The starting design is a 90-residue helical minibinder modelled against a bacterial DUF4911 domain-containing protein. Every structure and binding effect described here is a prediction, and none has been measured.

Target sequence: MPINETKIYHIKVIRNDISYLRWTIESYDGMAVVSTLDPKAALLEIKVAAGCENIFINLIRSLIQHEHIQIDLGCNIL

Starting design: SEREERYKKIMEAHRAFHRALKYFVKKNGGMPFPGDYTSDEFIDIVAKAVRKKDDKRVFRKFRKVKEMVEELPPDEAKNLKKLLDLIFPN

The binder's first helix lies across a largely helical surface that includes target Tyr20, Trp23, Tyr28 and Glu67. A binder loop runs past target Ser19, while the second and fourth helices gather around target Trp23. Each variant is made from the current lead, initially this design, and compared with it.

## Variant 1

Q: Binder Arg3 grazes target Ile55, binder Tyr7 rests on target Tyr28 and Ile55, and binder Ile43 meets target Trp23. What does R3E/Y7G/I43Y do?

A: Predicted binding is greatly reduced, and no reliable pose emerges. Glycine removes a ring and can loosen a helix, while tyrosine may crowd target Trp23.

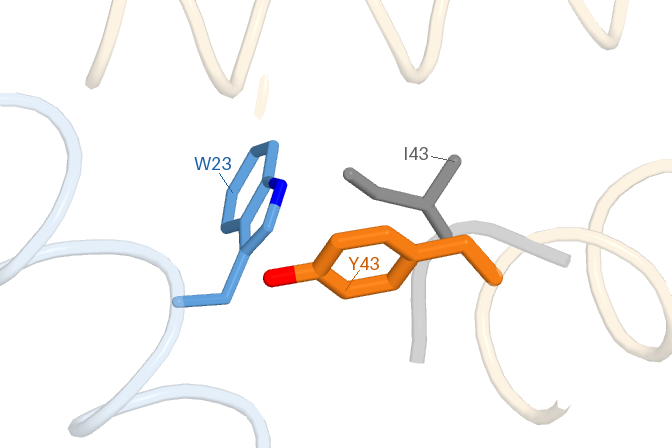
I43Y near target Trp23, overlaid on the earlier pose, with the old side chain gray, the new one orange and target residues blue. Here and below, any dashes link polar atoms that lie close in one sampled model; the text goes by what most predictions agree on, which may be fewer bonds.

## Variant 2

Q: Binder Glu4 brushes target Ile55. Binder Arg15 hydrogen-bonds to target Ser62 and touches His66 and Glu67, while binder Tyr37's backbone bonds to target Ser19. How does E4I/R15K/Y37M fare?

A: It is predicted to be neutral, so the starting design stays. Ile4 finds no lasting partner and Lys15 makes only faint contact, but Met37's backbone bonds to target Arg22. Gains and losses may cancel.

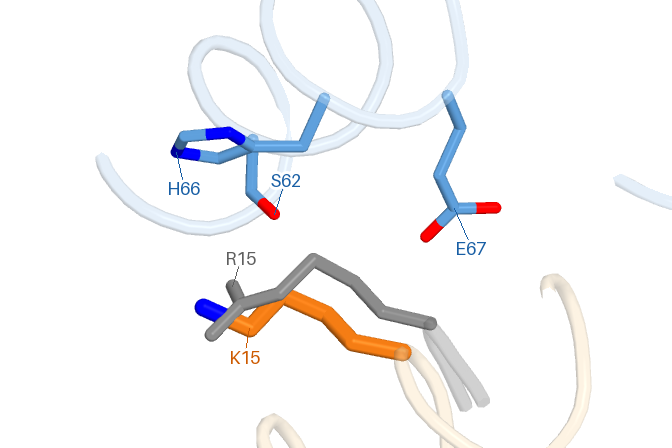
R15K beside target Ser62, His66 and Glu67.

## Variant 3

Q: R3A/Y7F/Y37W changes the binder's peripheral Arg3, its Tyr7 on target Tyr28 and Ile55, and its Tyr37 on target Ser19. What follows?

A: Predicted binding is improved, and all three mutations enter the current lead. Ala3 has no steady contact. Phe7 additionally reaches target Asn58 and Leu59, and Trp37's backbone bonds to both target Ser19 and Arg22. A ring without a hydroxyl plausibly suits the greasy patch around position 7, though the credit cannot be divided.

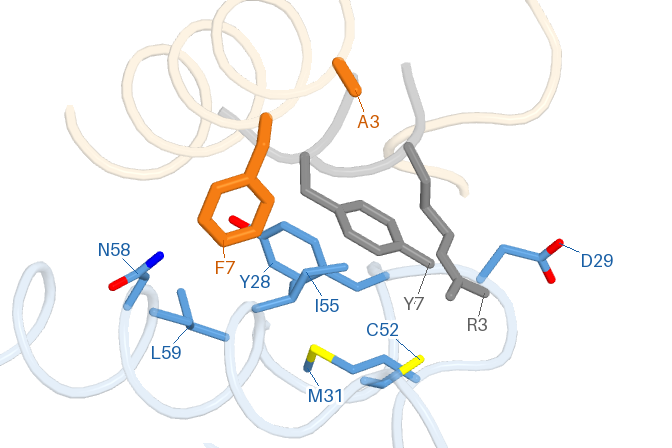
Y7F and R3A with target Tyr28, Ile55, Asn58 and Leu59.

## Variant 4

Q: Binder Phe7 covers that patch. Binder His14 touches target Trp23, Thr24 and Tyr28 and hydrogen-bonds to Ser27, and binder Gly35's backbone bonds to target Ser19. What about F7M/H14N/G35P?

A: The calculation disfavors it. Met7 reaches only target Tyr28 and Ile55, and Asn14 has just a hydrogen bond to Tyr28. Pro35 meets target Ile18, while binder Asp36 loses its salt bridge to target Arg22. Giving up two rings probably costs useful packing.

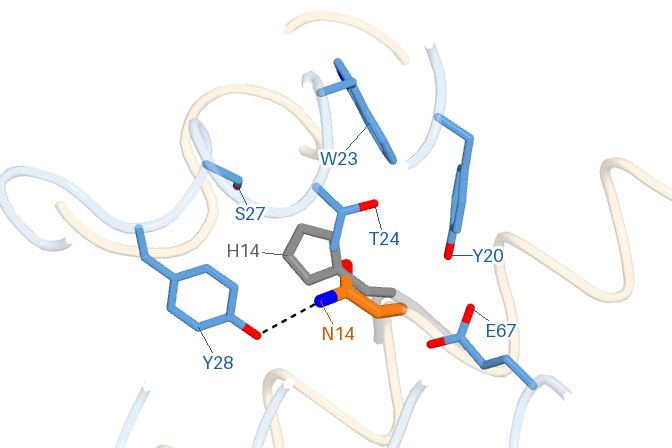
H14N among target Trp23, Thr24, Ser27 and Tyr28.

## Variant 5

Q: Binder Leu21 skims target Tyr20, binder Gly35 bonds to target Ser19, and binder Leu80 leans on target Trp23. How does L21A/G35S/L80N compare?

A: It is computed to be highly unfavorable, with no dependable placement. Polar asparagine is probably a poor substitute for leucine against a tryptophan ring.

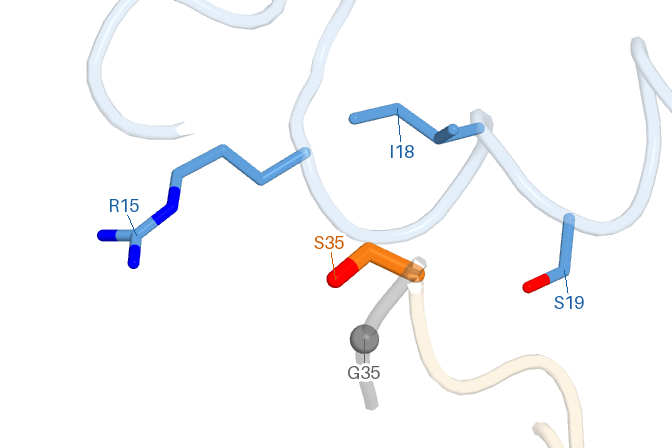
G35S near target Arg15, Ile18 and Ser19.

## Variant 6

Q: H14N/W37D replaces binder His14, beside target Trp23 and Ser27, and binder Trp37, whose backbone bonds to target Ser19 and Arg22. What happens?

A: Predicted binding is sharply reduced. Both new residues make only glancing contact, and binder Asn79 loses its hydrogen bonds with target Trp23. Aspartate forms no salt bridge with target Arg22, so a nearby opposite charge is apparently not enough.

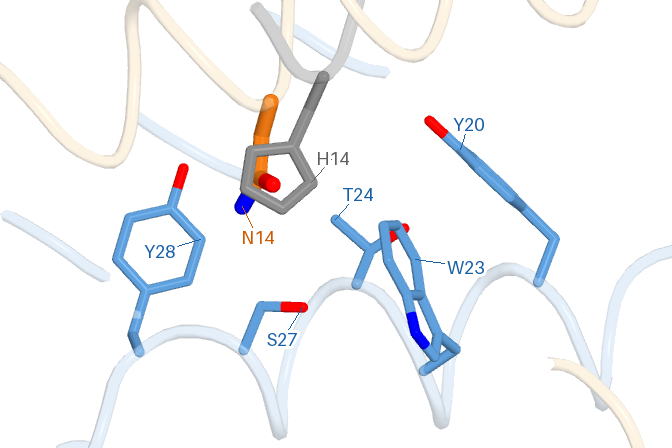
H14N with target Tyr20, Trp23, Thr24, Ser27 and Tyr28.

## Variant 7

Q: Binder Arg15 reaches target Ser62, His66 and Glu67, and binder Leu21 lies at the edge of target Tyr20. What comes of R15L/L21H?

A: This variant is far inferior by the score. Leu15 retains only target His66, His21 has no stable contact, and the binder loop loses backbone bonds to target Ser19. Leucine offers no side-chain hydrogen bond, which likely matters on this polar stretch.

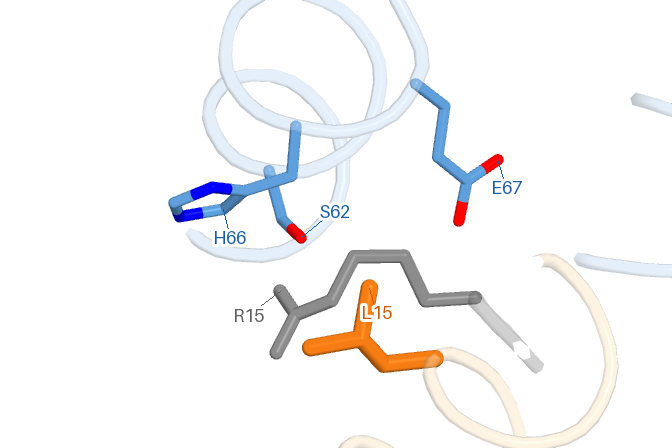
R15L facing target Ser62, His66 and Glu67.

## Variant 8

Q: Binder Phe7 sits on the patch around target Ile55, binder Trp37 on target Ser19, and binder Phe42 on target Ser19, Tyr20 and Trp23. How does F7R/W37Y/F42W do?

A: It is predicted to be strongly deleterious. Tyr37 and Trp42 keep their predecessors' partners, but Arg7 holds only target Ile55. A charge on this mostly nonpolar patch is the likeliest cause.

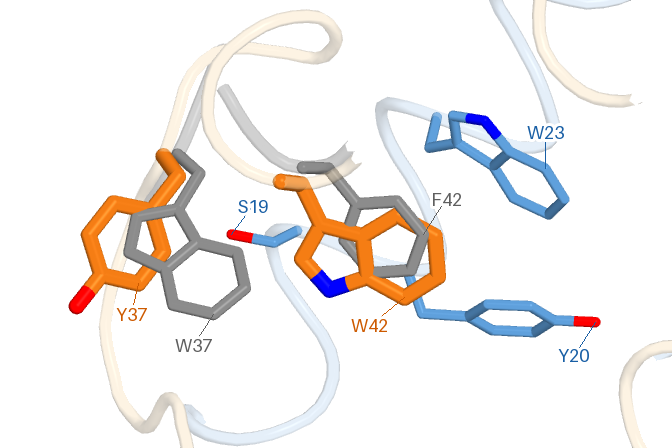
F42W and W37Y against target Ser19, Tyr20 and Trp23.

## Variant 9

Q: Binder Phe17 and Phe42 both contact target Tyr20 and Trp23, and binder Leu80 also meets that tryptophan. What is the effect of F17A/F42W/L80F?

A: The calculation heavily disfavors it and settles on no convincing pose. Shrinking one side chain while enlarging two may spoil the fit around target Trp23.

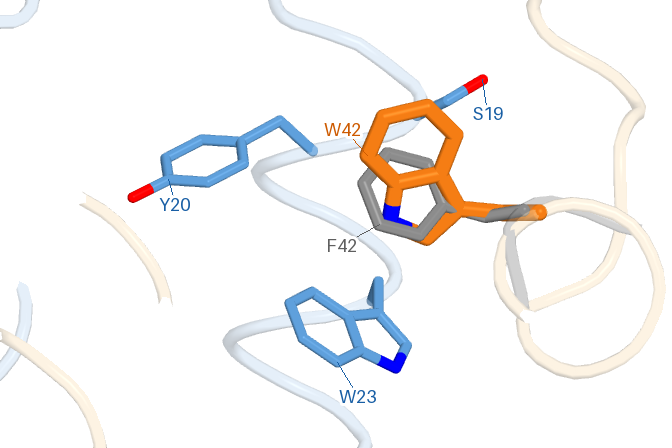
F42W next to target Ser19, Tyr20 and Trp23.

## Variant 10

Q: Binder Gly35 bonds to target Ser19 through its backbone, and binder Ser39 touches target Trp23 and hydrogen-bonds to Glu26. Where does G35P/S39N land?

A: It is favored by the calculation and becomes the current lead. Pro35 rests on target Ile18, with a backbone bond to Arg22. Asn39 keeps the bond to target Glu26, adding contact with Arg22 and a bond to Trp23's backbone. Binder Phe33 gains a backbone bond to target Asn16, although binder Asp36 loses its salt bridge. Proline may stiffen the loop while the longer amide reaches more partners, but neither is tested alone.

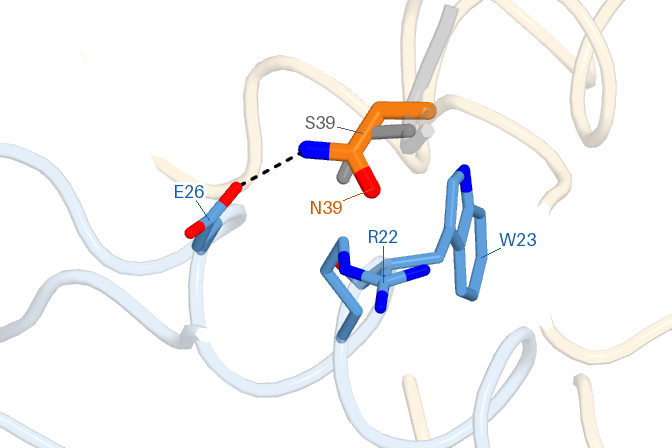
S39N with target Arg22, Trp23 and Glu26.

## Variant 11

Q: Binder His14 spans target Trp23, Thr24, Ser27 and Tyr28, whereas binder Asp75 only grazes target Asp29. What does H14N/D75S bring?

A: Predicted binding is much reduced. Ser75 remains marginal, and Asn14 hydrogen-bonds to target Ser27 and Tyr28 without the ring's packing. Hydrogen bonds alone seem insufficient here.

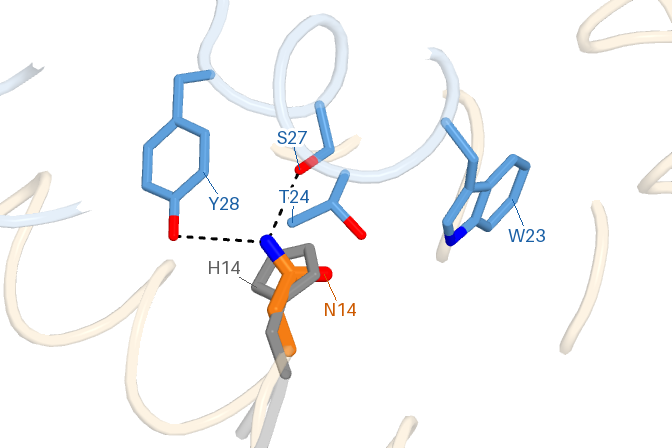
H14N near target Trp23, Thr24, Ser27 and Tyr28.

## Variant 12

Q: Binder Phe7 covers the patch around target Ile55, binder Phe17 meets target Tyr20 and Trp23, and binder Trp37 lies on target Ser19. How is F7L/F17Y/W37S judged?

A: It is computed to be very unfavorable, and its pose is uncertain. Losing two rings and adding a hydroxyl to another could each contribute.

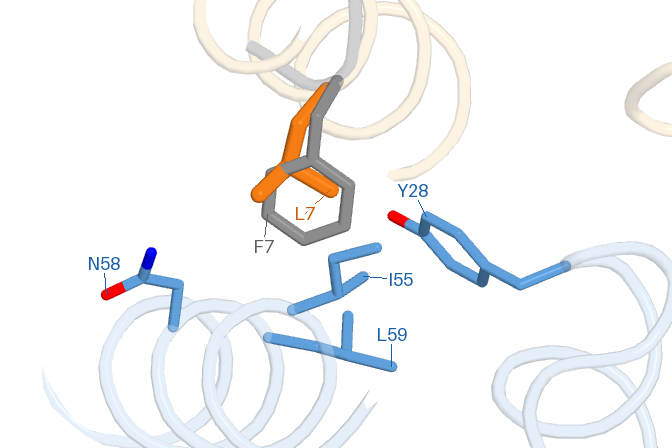
F7L by target Tyr28, Ile55, Asn58 and Leu59.

## Variant 13

Q: Binder His14 and Leu80 each touch target Trp23 and bond to Ser27, the leucine through its backbone. What results from H14N/L80Q?

A: By the score, it is greatly inferior. Both amides hydrogen-bond to target Ser27, and Asn14 also engages Tyr28, but neither lies against Trp23. Uncovering that ring probably outweighs the polar contacts.

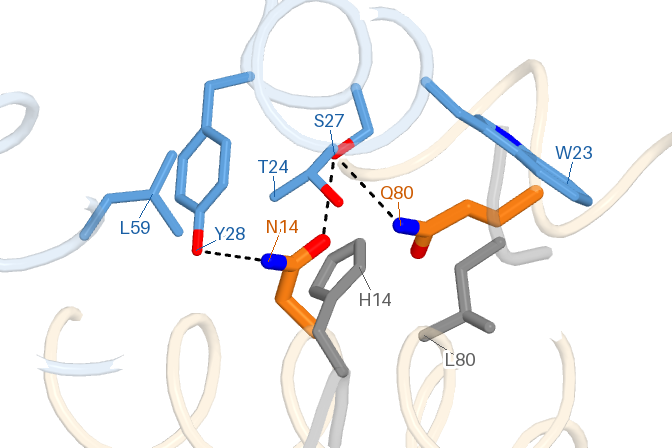
H14N and L80Q around target Trp23, Thr24, Ser27 and Tyr28.

## Variant 14

Q: H14N/A77G alters binder His14, which bridges target Trp23 and Tyr28, and binder Ala77, which brushes target Ser27. What is predicted?

A: The pair is predicted to be highly deleterious. Asn14 keeps only the bond to target Ser27, and Gly77 makes no lasting contact. Every H14N variant so far falls behind, which implicates the missing ring, though other mutations always accompany it.

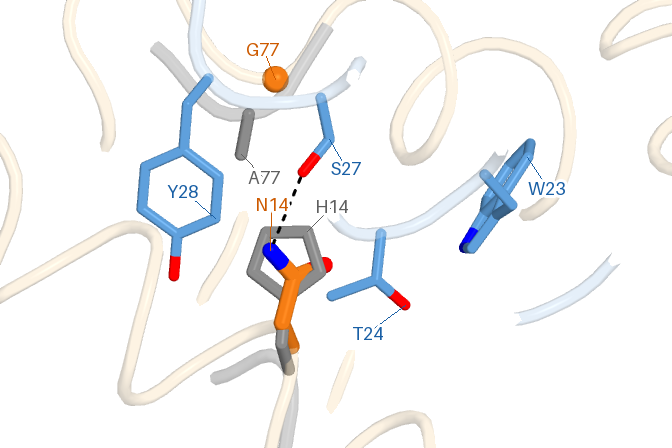
H14N and A77G with target Trp23, Thr24, Ser27 and Tyr28.

## Variant 15

Q: Binder Met11 contacts target Leu59 and Ser62, binder Phe33 touches and bonds to target Asn16, and binder Asp75 skims target Asp29. How does M11L/F33Y/D75S perform?

A: The calculation strongly disfavors it. Leu11 loses target Leu59, Tyr33 hardly meets target Asn16, and Ser75 stays peripheral. Binder Asn79 and Leu80 also lose backbone bonds to target Ser27. Branched leucine may lack methionine's reach, but the contacts do not fully explain so large a drop.

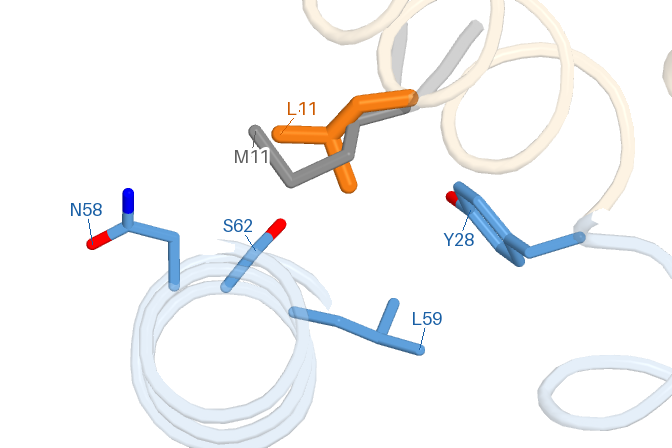
M11L near target Tyr28, Asn58, Leu59 and Ser62.

## Variant 16

Q: What happens when M11W/F33R replaces binder Met11, on target Leu59 and Ser62, and binder Phe33, on target Asn16?

A: Predicted binding is severely reduced, leaving no trustworthy pose. Tryptophan may be too bulky for methionine's space, and arginine may unsettle the loop.

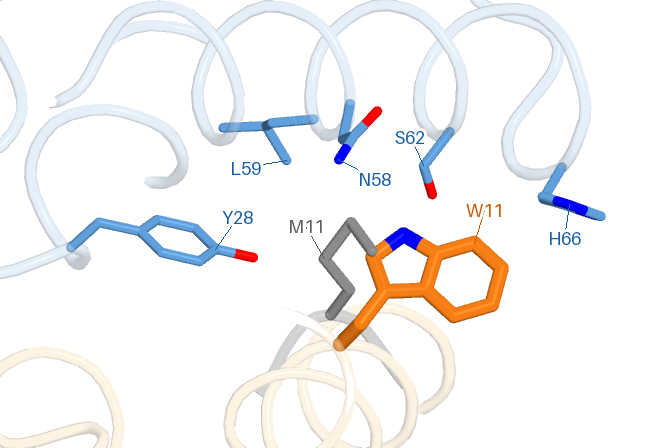
M11W overlaid on the earlier pose, with target Asn58, Leu59, Ser62 and His66.

## Variant 17

Q: Binder Phe7 touches target Tyr28, Ile55, Asn58 and Leu59. Binder Lys22 hydrogen-bonds to target Glu67's backbone, and binder Pro34 grazes target Ser19. How does F7L/K22A/P34A turn out?

A: It is computed to be markedly unfavorable. Ala34 gains a backbone bond to target Ser19, but Leu7 reaches only target Ile55 and Ala22 loses lysine's bond. Both ends of the first helix's contact surface appear to loosen.

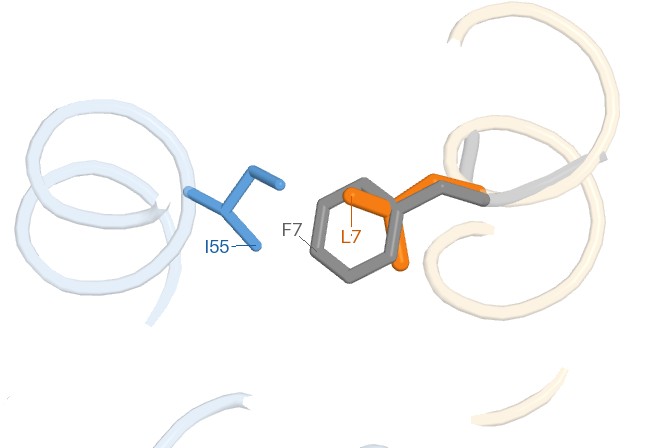
F7L at target Ile55, with the old binder overlaid on the new pose.

## Variant 18

Q: Binder Phe17 and Phe42 share target Tyr20 and Trp23. What does F17R/F42H do to the design?

A: It proves far inferior by the score, with no credible placement. Arginine and histidine can stack on aromatic rings, but burying their polar groups here is probably costly.

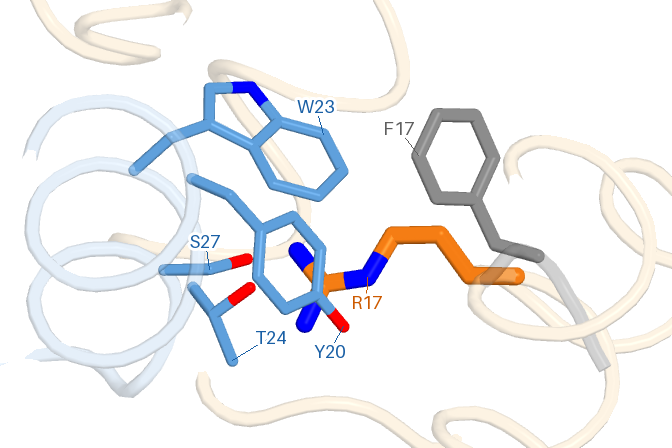
F17R overlaid on the earlier pose, near target Tyr20, Trp23, Thr24 and Ser27.

## Variant 19

Q: Binder Phe17 meets target Tyr20 and Trp23, binder Lys22 bonds to target Glu67, and binder Asn39 bonds to target Trp23 and Glu26. What follows from F17M/K22Y/N39I?

A: A strongly deleterious effect is predicted. Met17 loses target Tyr20, and Tyr22 finds no steady partner. Ile39 touches target Arg22, Trp23 and Glu26 without hydrogen bonding, suggesting that shape alone does not satisfy this polar site.

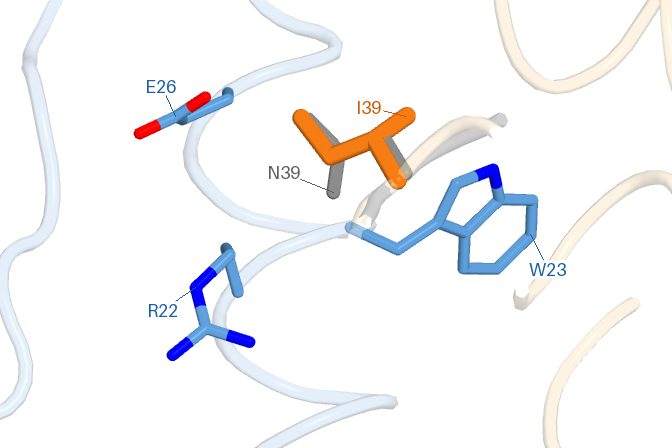
N39I beside target Arg22, Trp23 and Glu26.

## The resulting design

The best design is variant 10, carrying R3A/Y7F/G35P/Y37W/S39N. Its predicted binding is greatly improved over the start, and its interface is modelled with confidence.

Final sequence: SEAEERFKKIMEAHRAFHRALKYFVKKNGGMPFPPDWTNDEFIDIVAKAVRKKDDKRVFRKFRKVKEMVEELPPDEAKNLKKLLDLIFPN

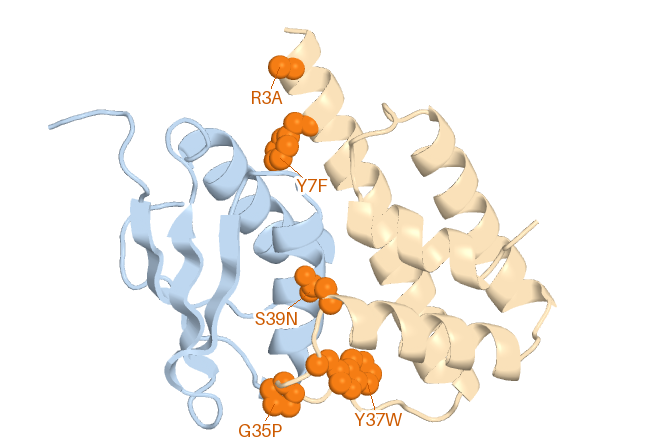
The whole final complex, with the target pale blue, the binder pale orange and side chains changed from the start as orange spheres.

## What the target wants

Because mutations always come in groups, these preferences are inferences. The predictions favor a largely nonpolar enclosure for target Trp23, formed by binder Phe17, Phe42, Ile43, Leu80 and Leu83, with the phenylalanines also meeting target Tyr20. Binder His14 contributes both a ring and a hydrogen bond to target Ser27. Near target Tyr28, Ile55 and Leu59, they favor phenylalanine at binder position 7 and flexible methionine at 11.

Around the rim, the predictions favor hydrogen bonding: binder Arg15, His18 and Lys22 toward target Ser62 and Glu67, and binder Asn39 toward target Glu26 and the Trp23 backbone. In the binder loop, Phe33, Pro35 and Trp37 combine packing with backbone bonds to target Asn16 and Arg22.

The calculations disfavor variants that shrink the rings at binder positions 7, 14 or 17, put small polar residues at 37, strip hydrogen-bonding groups from the rim, or bring extra polarity or bulk into the enclosure around target Trp23.